# A nanobody against a bacterial DUF721 domain-containing protein

The starting design is a nanobody (VHH) that rests its three CDR loops and part of its framework against a largely helical surface of a bacterial DUF721 domain-containing protein.

Starting design: QVQLQESGGGLVQPGGSLRLSCAASGRTVDSIMDSWFRQAPGKEREFVATALWAIGRTFYADSVQGRFTVSRDNAKNTVYLQMNSLKPEDTAVYYCAINGDLVFSPEDFYWGQGTQVTVSS

Target: MNTLSSILEKIFSDPTLRSHYVEAKILTLYPRAVGKKIAGISKAVSFSNGILVVRVSSAAWRNELNLMTLQIREILNKELGEQKINKIIFR

Numbering runs sequentially along each chain rather than by an antibody scheme. Binder I32 and L52 flank target Y21 and A24, while binder I55, R57 and F59 gather around target H20. Framework residues F37, F47 and W111, with F109 of CDR3, cover the target's hydrophobic L4, I7, L8 and I11.

Structures are computed, and outcomes come from comparing predicted interfaces, not from measurement. Each step mutates the current lead and is judged against it.

## CDR1, CDR2 and the helix around target Y21

Step 1, L52V+S105E, comes out behind in the prediction. Binder L52 lay against target H20, Y21 and A24, while S105 only grazed target K25. Valine may be too short for that surface, but the variant cannot be placed reliably, so the cause is uncertain.

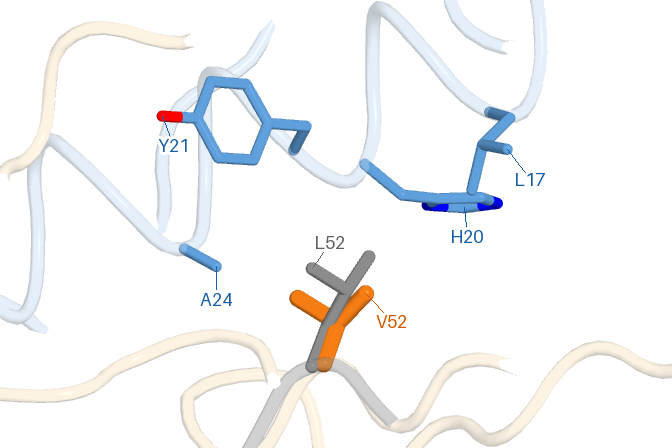
L52V overlaid on the earlier pose, with the old side chain gray, the new one orange and target L17, H20, Y21 and A24 blue. Throughout, dashed lines are the polar contacts of just the one model drawn; only those that persist from model to model count as bonds in the text.

Step 2, L52F+S105P, is predicted to stabilize the complex and becomes the current lead. F52 keeps leucine's partners and adds target L17, and binder N99 gains a hydrogen bond to target Y21. P105 makes no lasting contact, so the broader aromatic side chain is the likelier contributor, though it is not tested alone.

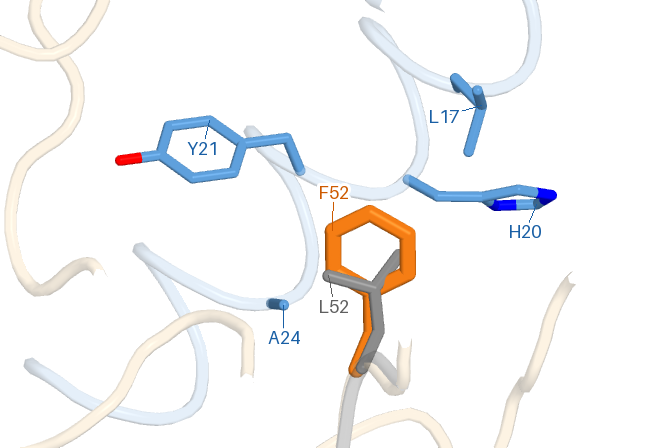
L52F beside target L17, H20, Y21 and A24.

Step 3, I32F+I55S+F104L, comes out ahead in the prediction and is carried forward. F32 covers target Y21, A24, K25 and T28, as isoleucine did. S55 gives up target H20 and A24 but keeps E23, which now forms a salt bridge with binder R57, perhaps because serine leaves room. Binder residue 104 moves from target F12 to R18 and Y21, and N99 loses its hydrogen bond. No single mutation can take the credit.

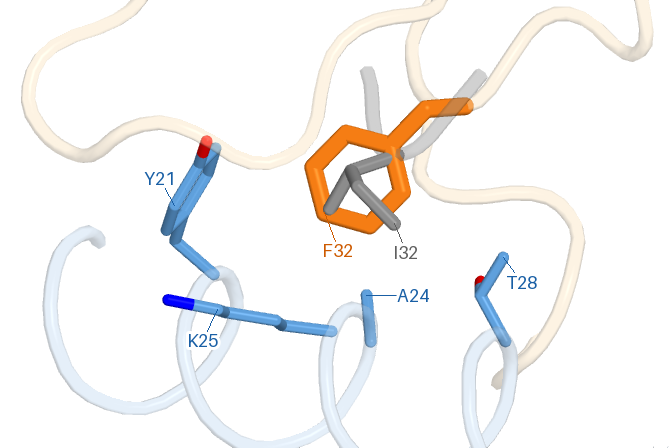
I32F beside target Y21, A24, K25 and T28.

In step 4, S55I+L104F+P105S is predicted to be strongly deleterious. I55 regains target H20 and A24, but the bridge from binder R57 to target E23 disappears, and F104 trades target R18 and Y21 for K25. Position 105 stays out of contact. Binder F32 and F52 are still present, so those rings alone do not seem to sustain the lead.

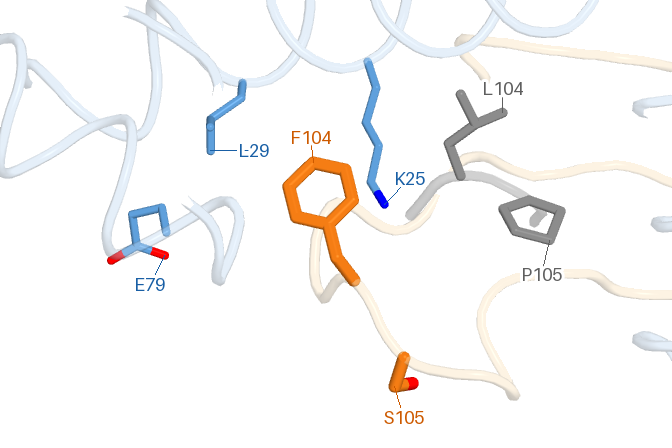
L104F+P105S near target K25, L29 and E79, with the old binder overlaid on the new pose.

## CDR3 and the edges of the central patch

Step 5, T58I+P106R+E107D, is predicted to destabilize the complex. D107 gains a hydrogen bond to target Y21 and a salt bridge with K25, but R106 abandons proline's packing against target F12 and Y21. I58 loses a marginal touch on target H20. The new polar pairs, which compete with water, may not repay the lost hydrophobic contact.

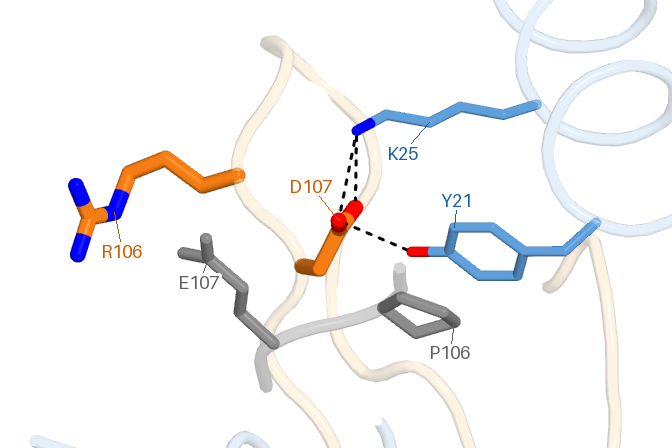
P106R+E107D near target Y21 and K25, with the old binder overlaid on the new pose.

Step 6, F32I+F59K, is predicted to be neutral, and the current lead stays. I32 loses target T28. K59 gives up target T16 and H20, keeps L17 and forms a salt bridge with D14. Binder E44 also pairs with target K10, and N99 again bonds to target Y21, so polar gains plausibly offset the reduced packing.

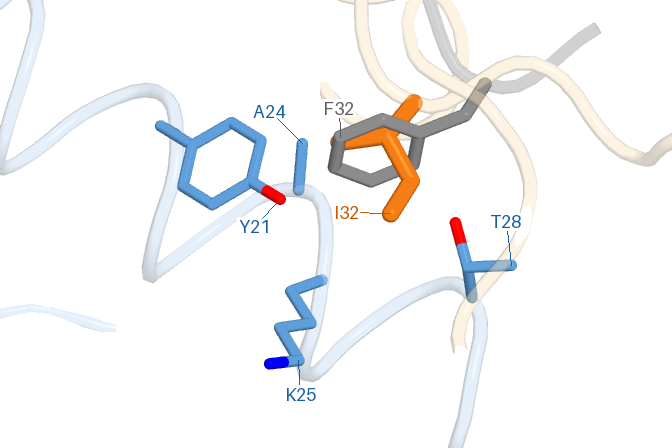
F32I beside target Y21, A24, K25 and T28.

With S55P+R57K+L102Y, step 7 falls behind in the prediction. P55 adds target L27, but K57 lacks arginine's salt bridge to target E23. Binder L102 had a backbone hydrogen bond to target K25 and lay against K25, T28 and L29; tyrosine meets only target L29 and R32. The nanobody shifts, possibly to accommodate the larger ring.

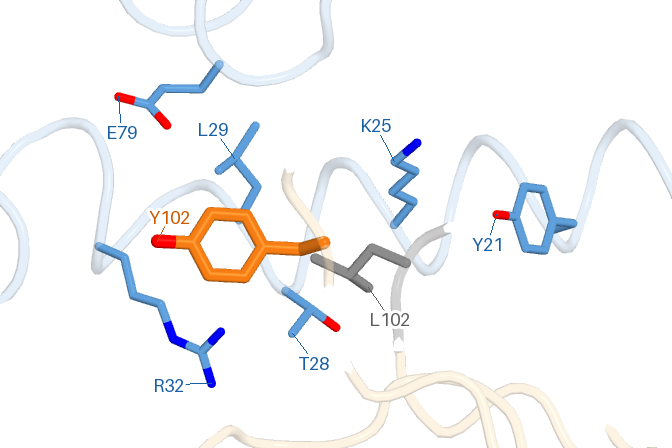
L102Y among target Y21, K25, T28, L29, R32 and E79.

Step 8, F32L+R57F+L102Y, is predicted to be deleterious. L32 loses target T28, and F57 rests on target L17 and H20 but has no charge to offer E23. Y102 behaves as before, and the nanobody again moves. Both steps lose the same salt bridge and backbone hydrogen bond, so their costs cannot be separated.

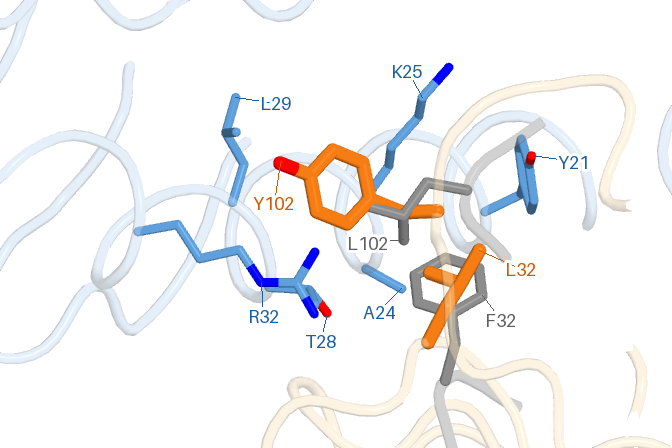
F32L+L102Y among target Y21, A24, K25, T28, L29 and R32.

In step 9, F32Y+F59N+P106A comes out behind in the prediction. Y32 keeps its packing and adds a hydrogen bond to target Y21. N59 bonds to target H20 but leaves D14 and T16, while A106 withdraws from target F12 and Y21. As in step 5, new polar contacts seem not to make up for lost packing.

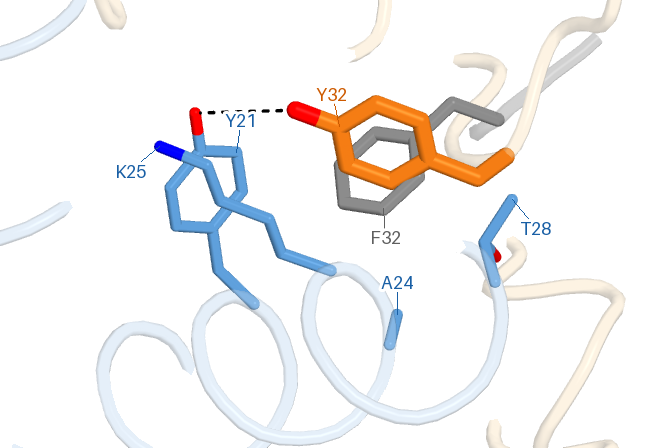
F32Y beside target Y21, A24, K25 and T28.

Step 10, G100R+L102G+P105S, is predicted to be beneficial and becomes the current lead. G102 sheds leucine's packing, and its backbone hydrogen bond moves from target K25 to Y21. Binder P106 now reaches target L4 and S5, although binder F32 loses target T28 and binder M33 loses target Y21. Neither R100 nor S105 holds a contact. Glycine's flexibility may let CDR3 settle differently, but the contacts alone do not explain the gain.

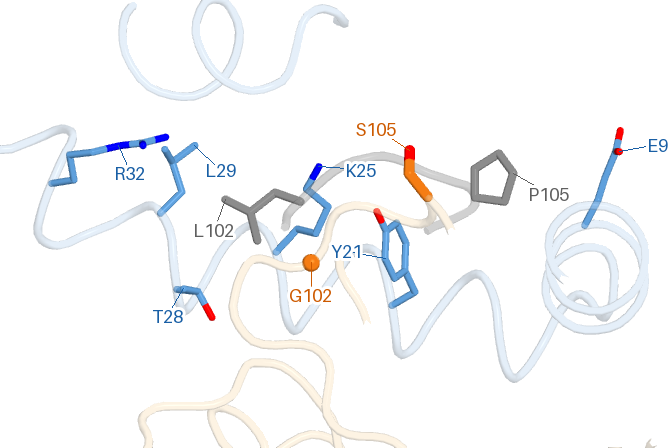
L102G+P105S among target E9, Y21, K25, T28, L29 and R32.

## The target's N-terminal helix and adjoining loop

Step 11, T50Y+F59S+F109H, is predicted to destabilize the complex. Y50 reaches target F12, and H109 adds target L4 to L8. However, S59 only brushes target L17, where phenylalanine covered D14, T16 and L17. Binder F37 also loses target I11, and binder F52 loses target L17, suggesting that the new contacts come at the expense of established ones.

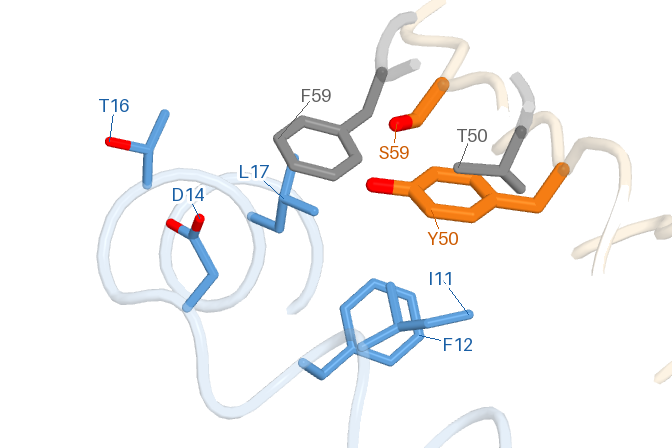
T50Y+F59S near target I11, F12, D14, T16 and L17.

The prediction puts step 12, T50F+P106Y, behind. Where threonine barely reached target L17, F50 meets I11, F12 and L17, but binder F37 again loses target I11. A ring at 50 may compete with the framework for this surface. Y106 also drops target S5, keeping only L4.

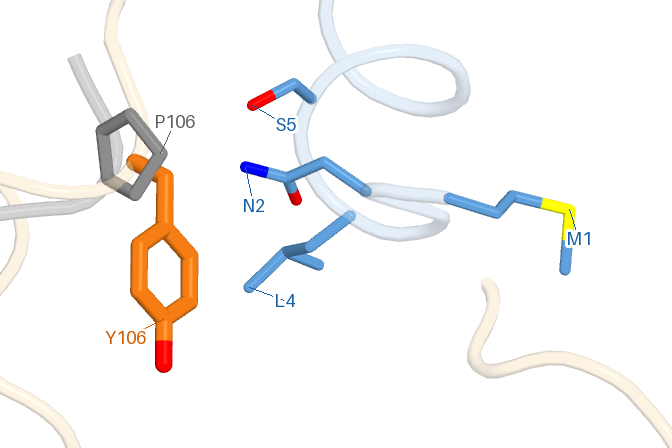
P106Y beside target M1, N2, L4 and S5.

## The surface from target F12 to T28

Step 13, F32N+F59I+L104K, is predicted to destabilize the complex greatly. N32 retains only target A24, I59 exchanges target D14 and T16 for H20, and the nanobody shifts. Binder L104 sits on target F12 and Y21 in the current lead, whereas lysine merely skims Y21. Polar side chains probably cover these aromatic residues poorly.

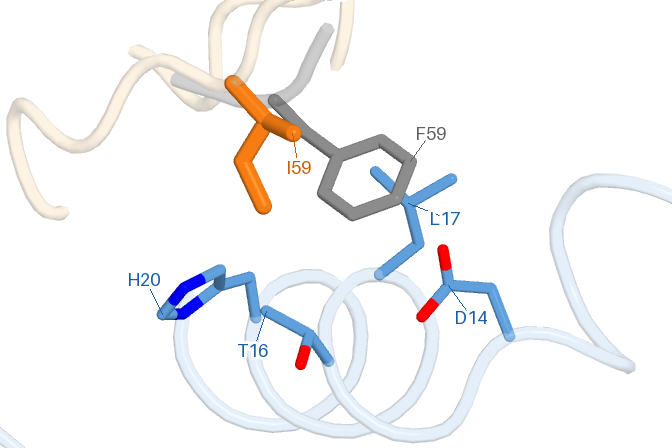
F59I beside target D14, T16, L17 and H20.

Step 14, S55D+T58S+L104D, comes out far behind in the prediction. No dependable pose emerges, so only the old contacts offer clues. D55 would face the like-charged target E23, and D104 would put a carboxylate against target F12 and Y21. Binder T58 had only grazed target H20.

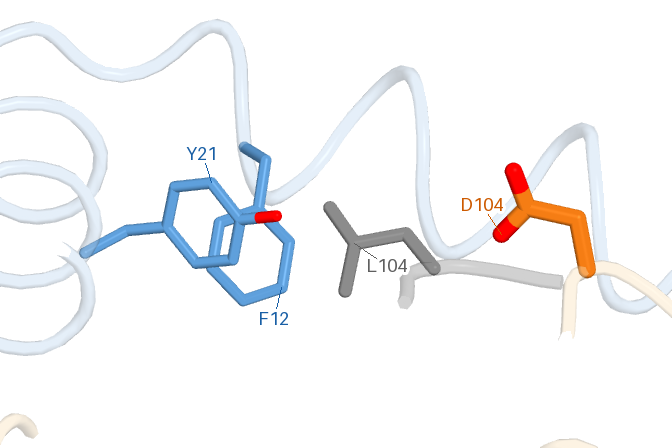
L104D overlaid on the earlier pose, beside target F12 and Y21.

In step 15, T50N+A54Y+S55G is predicted to be strongly deleterious. N50 remains marginal, Y54 turns alanine's light touches on target L27 and T28 into packing, and G55 leaves target E23. These modest changes do not account for so large a drop.

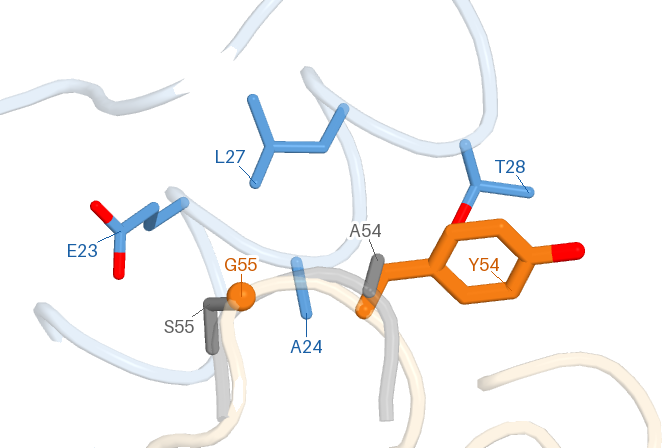
A54Y+S55G near target E23, A24, L27 and T28.

Step 16, F32A+F52L+F109Y, falls far behind in the prediction, and its placement is unreliable. Binder F32 and F52 together covered target L17, H20, Y21, A24 and K25, so shrinking both probably hollows out the interface. Y109 also adds a hydroxyl to a ring that lay against the nonpolar target L8.

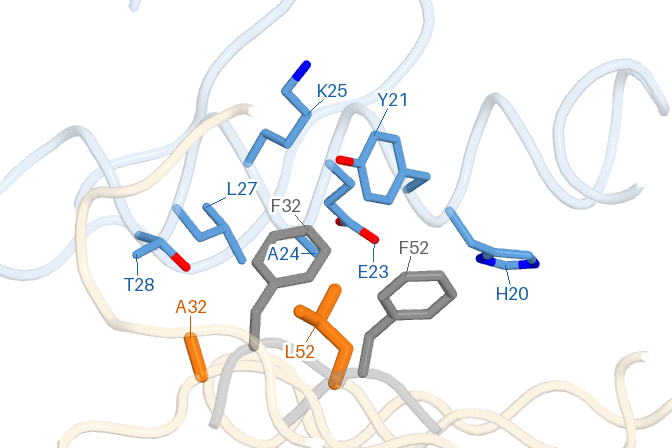
F32A+F52L overlaid on the earlier pose, near target H20, Y21, A24 and K25.

## The interface as a whole

The best design is the lead from step 10, which differs from the start by I32F+L52F+I55S+G100R+L102G+F104L. It comes out far ahead of the start in the prediction, with moderate confidence in the modelled interface.

Final design: QVQLQESGGGLVQPGGSLRLSCAASGRTVDSFMDSWFRQAPGKEREFVATAFWASGRTFYADSVQGRFTVSRDNAKNTVYLQMNSLKPEDTAVYYCAINRDGVLSPEDFYWGQGTQVTVSS

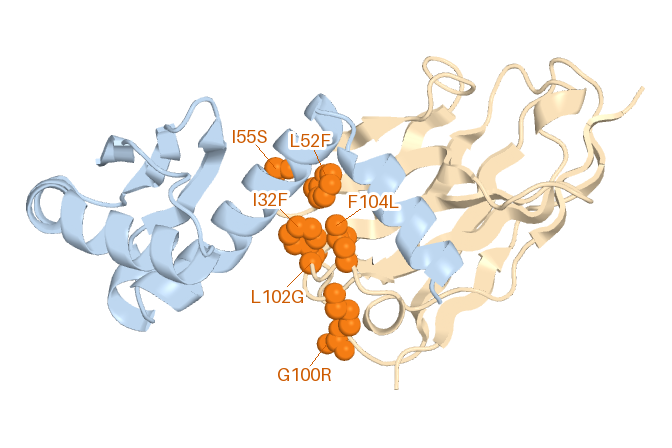
The final complex, with the target pale blue, the binder pale orange and side chains that differ from the start as orange spheres.

Because mutations come in groups, preferences at single positions are inferences. The predictions favor hydrophobic cover around target F12, L17, Y21 and A24, supplied chiefly by binder F32, F52, F59 and L104. Isoleucine at 32 is tolerated together with lysine at 59, which pairs with target D14. Beside target E23, they favor a small serine at binder position 55 and a salt-bridging arginine at 57. In CDR3, they favor the loop carrying G102, with its backbone bond to target Y21. Binder M33, F37, F47, P106, F109 and W111 give the target's N-terminal helix a nonpolar partner.

The predictions disfavor variants with alanine or asparagine at binder position 32, a charge or phenylalanine at 104, an acid at 55, an aromatic ring at 50, tyrosine at 102, or a replacement for P106. Extra contacts generally fail to help when they cost the central packing or the salt bridge to target E23.